# Fitting a nanobody to an Enterobacteriaceae adhesin

A loop tryptophan stands out at this site on an Enterobacteriaceae adhesin, alongside strands bearing isoleucines and methionines. All structures and outcomes here come from computational predictions rather than measurements.

Target: MKKIVLGLTLLASAFNVMAIGHCDKVIVEDSILNTGEITSQGVSKYPLEFLENGNLMMIKMHGVNFDFQTSPVRNDKWKEGDKMQMRTGLIETSEASNQLIYIKDGETYSGIQMVIKVSGKQRSLMGVDCVVDSE

Starting nanobody: QVQLVESGGGSVQAGGSLRLSCAASGYTFSILTIAWFRQAPGKGDERVAVIRRYSDRTNYADSVKGRFTISQDNAKNTVYLQMNSLKPEDTALYYCASVRITLSNRLETNWGQGTQVTVSS

Numbering runs sequentially along each chain, not by an antibody scheme. The tryptophan is target Trp78, initially surrounded by binder CDR1, CDR3 and framework residues. Each mutant is made from the current lead, the best design so far, and its swaps are kept only if it improves on that lead.

## CDR3 and CDR1 against the strands

Is Ser98→Ile with Asn105→Ala likely to harm binding?

Result: Yes, it is predicted to be harmful. Binder Ser98 only grazes target Trp78, while binder Asn105 rests on target Ile101 and hydrogen-bonds to Gln113. Alanine cannot make that side-chain bond, but the mutant cannot be placed reliably, so the cause stays open.

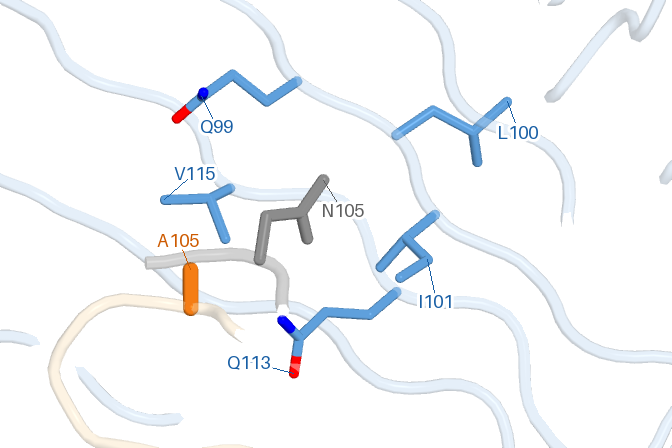
Asn105→Ala near target Ile101 and Gln113, laid onto the starting pose, with the old side chain gray, the new one orange and target residues blue. Throughout, dashed lines are the polar contacts of just the one model drawn; a bond that most other predictions lack is treated as absent in the text.

Should Ile101→Phe with Leu107→Tyr be considered a gain-of-binding mutant?

Result: Yes, a large gain is predicted, and it becomes the current lead. Binder Phe101 keeps the isoleucine's contacts with target Ile101, Ile103 and Gln113 and adds Tyr102, Gly111, Ile112 and Met126. Binder Tyr107 retains target Asp76 and Ile103, reaches Met84, Met86 and Ile101, and hydrogen-bonds to Asp76. The rings probably cover this largely nonpolar surface more fully, outweighing hydrogen bonds lost by binder Arg57 and Asn105.

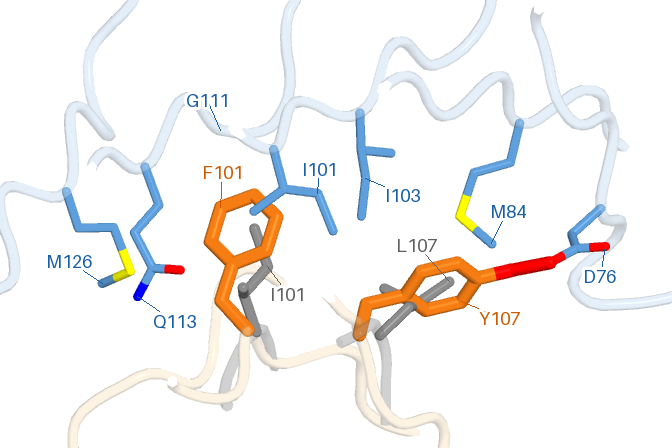
Ile101→Phe and Leu107→Tyr beside target Asp76, Met84, Ile103 and Met126.

Is Leu32→Ser with Asn105→Lys better, worse or the same as the current lead?

Result: Far worse in predicted binding. Binder Leu32 lies against target Gly111 and Met126, and binder Asn105 now against target Thr88 and Gln99. Serine offers less nonpolar surface and lysine brings a long, charged side chain. Either could hurt, but no dependable structure emerges to show how.

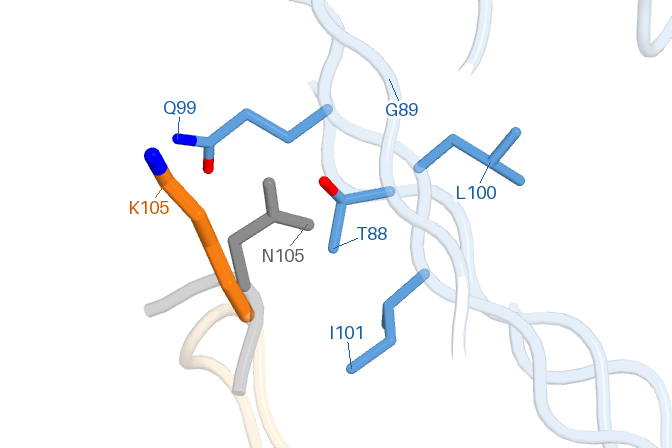
Asn105→Lys near target Thr88 and Gln99.

Does Tyr27→Thr with Phe101→Leu improve binding?

Result: No, a large regression is predicted, with an uncertain binding orientation. Threonine may be too short to keep binder Tyr27's hydrogen bond to target Glu29. Leucine probably cannot match the ring's spread from target Ile101 to Met126.

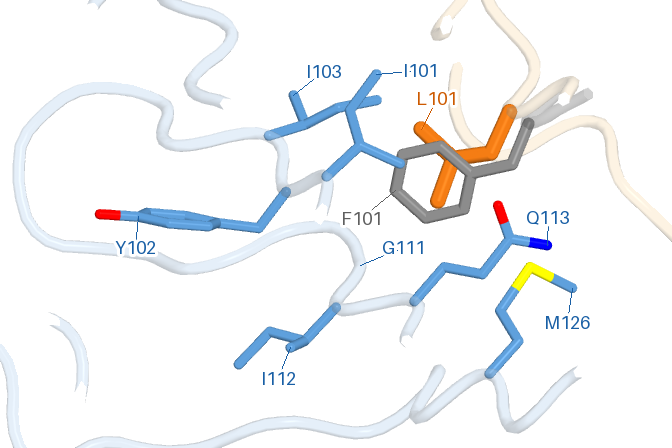
Phe101→Leu among target Ile101, Ile103, Gln113 and Met126.

How does Asn105→Ala with Tyr107→Phe compare with the current lead in affinity?

Result: It is predicted to fall short. Binder position 105 keeps target Gln99 and trades Thr88 for Val115. Binder Phe107, lacking the hydroxyl, loses the hydrogen bond to target Asp76 as well as contact with Met84. That is a plausible cost, although neither swap is isolated.

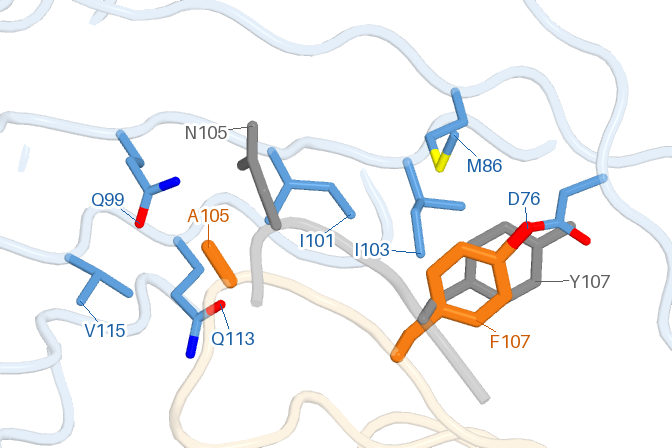
Tyr107→Phe and Asn105→Ala with target Asp76, Met86, Gln99 and Val115.

Is Thr33→Ser with Phe101→Ile likely to harm binding?

Result: Yes, severe harm is predicted. Binder Thr33 sits against target Trp78, and serine removes its methyl group. Isoleucine at binder 101 restores a side chain that covers less of the strands in the starting design. Reduced packing is a reasonable guess, though the modelled complex is too uncertain to confirm it.

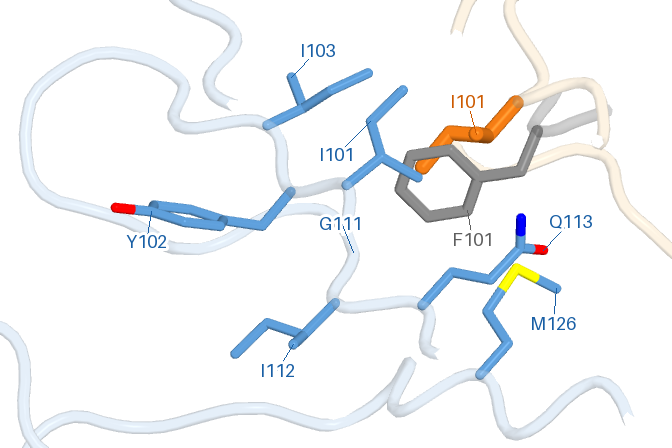
Phe101→Ile beside target Ile101, Ile103, Gly111 and Met126.

Should Val99→Leu with Asn105→Ala be considered a gain-of-binding mutant?

Result: Yes, it gains predicted binding, and both swaps join the current lead. Binder Leu99 meets target Trp78 and Met84, as valine does. Binder Ala105 only brushes target Thr88 and Gln99, where asparagine packs, and binder Leu103 gains target Val115. The larger leucine may fit more snugly, but the contacts do not clearly explain the gain.

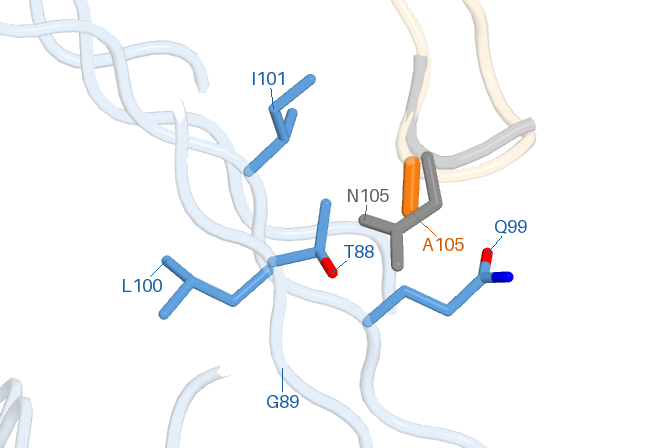
Asn105→Ala near target Thr88, Gln99, Leu100 and Ile101.

Is Leu32→Phe with Tyr107→Leu better, worse or the same as the current lead?

Result: About the same in predicted binding, so neither swap is kept. Binder Phe32 holds target Met126 and exchanges Gly111 for Ser110. Binder Leu107 still touches target Asp76 and Ile103 but loses the hydrogen bond, Met84 and Met86. The new ring at 32, or a new backbone hydrogen bond from binder Leu103 to target Gln99, may compensate.

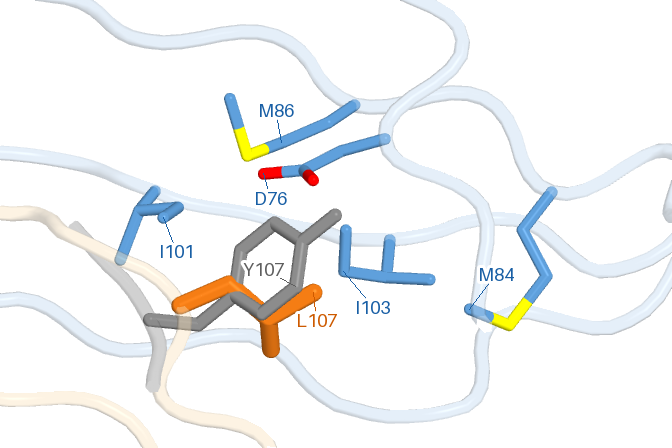
Tyr107→Leu beside target Asp76, Met84, Met86 and Ile103.

## The middle of CDR3 and the flanking CDR1

Does Leu103→Thr with Ser104→Gly improve binding?

Result: No, the prediction is a regression. Binder Leu103 lies against target Val115 and Gln122 and makes a backbone hydrogen bond to Lys117, whereas threonine merely skims Gln122. Binder Gly104 turns serine's faint contact with target Gln99 into a backbone hydrogen bond, but binder Thr102 loses its own to target Gln113. Lost packing and a more flexible loop may both contribute.

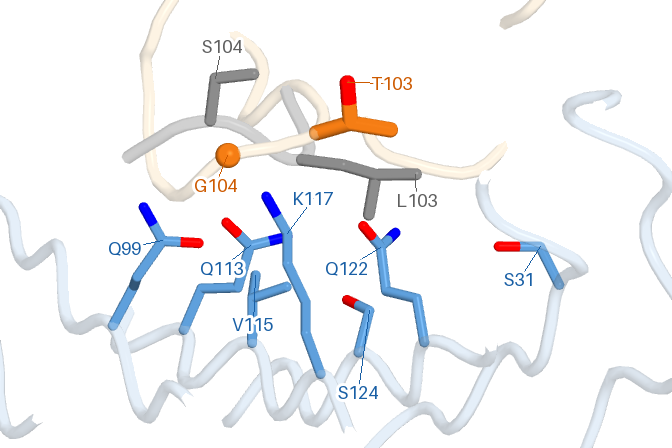
Leu103→Thr and Ser104→Gly with target Gln99, Val115, Lys117 and Gln122.

How does Phe101→Ile with Ala105→Asn compare with the current lead in affinity?

Result: It falls far short in the prediction, without a trustworthy placement. The binder gives up the ring spanning target Ile101 to Met126 and the small side chain near target Thr88. Since an earlier lead accommodates Asn105, the missing ring is the likelier cause.

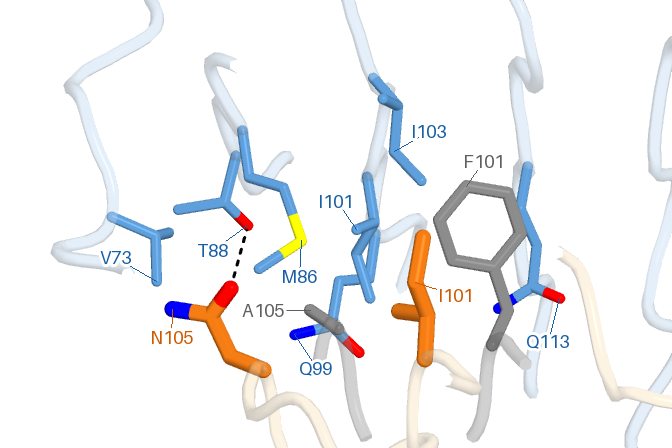
Phe101→Ile and Ala105→Asn near target Thr88, Gln99, Ile101 and Ile103.

Is Ser30→Ala with Tyr107→Phe likely to harm binding?

Result: Yes, weaker binding is expected. Binder Ala30 settles against target Met126, which serine hardly reaches, but binder Phe107 again loses target Met84 and the Asp76 hydrogen bond. The repetition suggests that the hydroxyl helps when this position holds a ring.

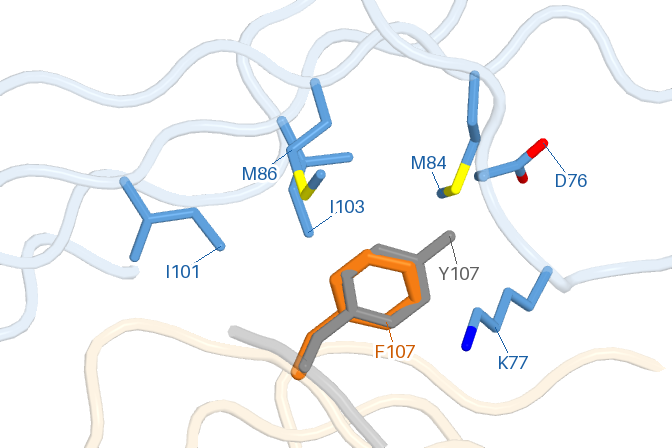
Tyr107→Phe beside target Asp76, Met84 and Met86.

Should Ser30→Gly with Thr102→Tyr be considered a gain-of-binding mutant?

Result: No, it loses predicted binding. Binder position 30 still grazes target Met126, and binder 102 keeps its backbone hydrogen bond to target Gln113, so local contacts explain little. Elsewhere, binder Leu32 leaves target Met126, and binder Ser55 and Arg57 leave target Asp129. New contacts with target Lys77 and Thr108 apparently do not make up for this.

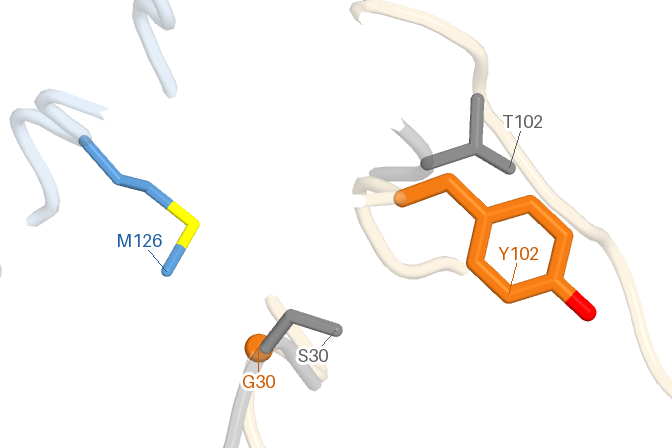
Thr102→Tyr and Ser30→Gly, drawn with target Met126.

Is Phe101→Ile with Tyr107→Leu better, worse or the same as the current lead?

Result: Far worse in modelled binding. Binder position 101 loses target Gly111, Ile112 and Met126, while binder 107 loses target Met84, Met86 and the Asp76 hydrogen bond. Binder Thr102's backbone bond also disappears. Because Leu107 is tolerated alongside Phe32, suspicion falls mainly on position 101.

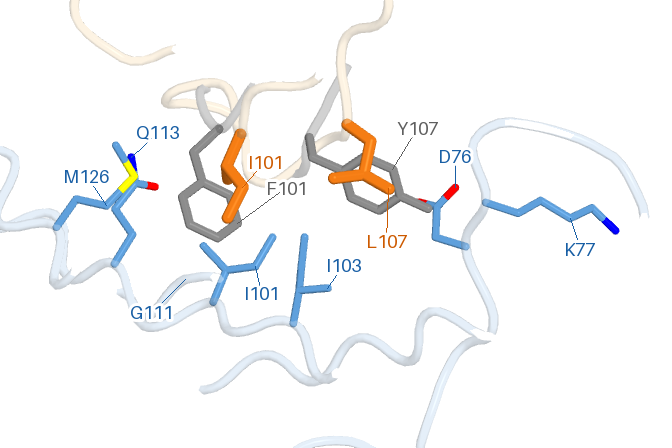
Phe101→Ile and Tyr107→Leu with target Asp76, Ile103, Gly111 and Met126.

## CDR1 and CDR2 around the site

Does Phe29→Leu with Thr102→Ser improve binding?

Result: No, a large regression is computed. Binder Phe29 covers target Ile27, Glu29 and Gln41, whereas leucine only brushes Ile27 and Met126. Binder Ser102 preserves the backbone bond to target Gln113. This points tentatively to the lost ring, although binder Tyr107 and Trp111 also lose packing as new polar contacts form elsewhere.

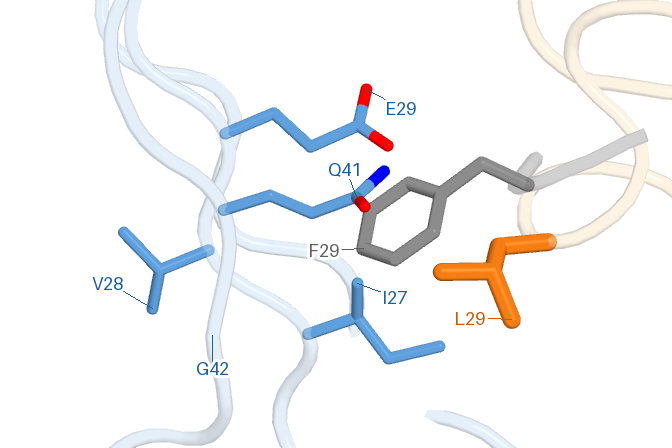
Phe29→Leu near target Ile27, Glu29 and Gln41.

How does Thr33→Tyr with Arg52→His compare with the current lead in affinity?

Result: It is predicted to outperform the current lead and replaces it. Where binder Thr33 now scarcely meets target Trp78, tyrosine rests against Trp78, Met84, Ile103 and Ser110 and hydrogen-bonds to Asp105 and Ser110. Binder Arg52 only skims target residues 108 to 110, while histidine packs against Ser110 and bonds to its backbone. Both rings pair packing with hydrogen bonding, which plausibly suits this mixed surface, even as binder Tyr107 relinquishes target Met84 and Ile103.

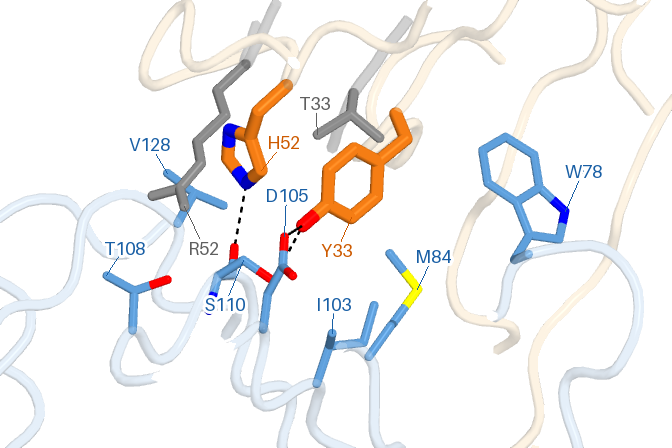
Thr33→Tyr and Arg52→His among target Trp78, Met84, Asp105 and Ser110.

## What the site wants from a binder

The best design overall carries Thr33→Tyr, Arg52→His, Val99→Leu, Ile101→Phe, Asn105→Ala and Leu107→Tyr. It is predicted to bind far better than the start, with a confidently modelled interface.

Final nanobody: QVQLVESGGGSVQAGGSLRLSCAASGYTFSILYIAWFRQAPGKGDERVAVIHRYSDRTNYADSVKGRFTISQDNAKNTVYLQMNSLKPEDTALYYCASLRFTLSARYETNWGQGTQVTVSS

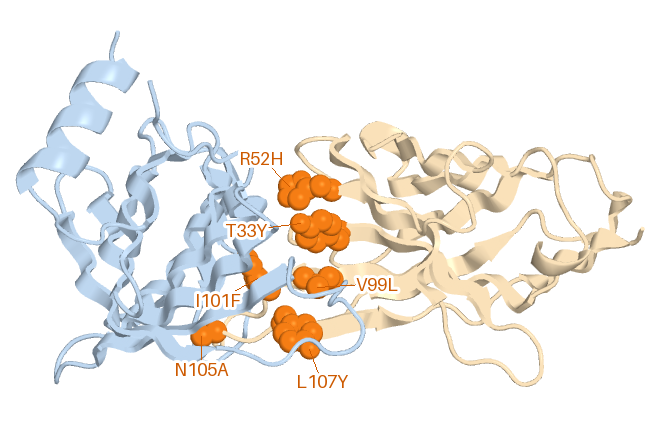
The whole final complex, with the target pale blue, the binder pale orange and side chains that differ from the start as orange spheres.

The predictions favor broad aromatic coverage with hydrogen bonds at its edges, though paired swaps leave individual credit uncertain. Support is strongest for binder Phe101, spread over target Ile101, Ile103, Gly111 and Met126. They also favor binder Phe29 against target Ile27, binder Tyr33 and Leu99 around target Trp78, and binder His52 at target Ser110.

At binder 107, mutants with phenylalanine fare worse than leads with tyrosine, while leucine is tolerated in one pairing. The tyrosine's partners can shift: it finishes against target Val73, Asn75 and Met86, bonded to the Arg74 backbone. Binder Thr102, Leu103 and Ala105 supply backbone hydrogen bonds to target Gln113, Lys117 and Thr88, respectively.

Above all, the predictions argue against replacing the binder's rings at 101 or 29 with aliphatic side chains. More tentatively, they disfavor small polar residues in place of binder Leu32 or Leu103, and lysine at 105.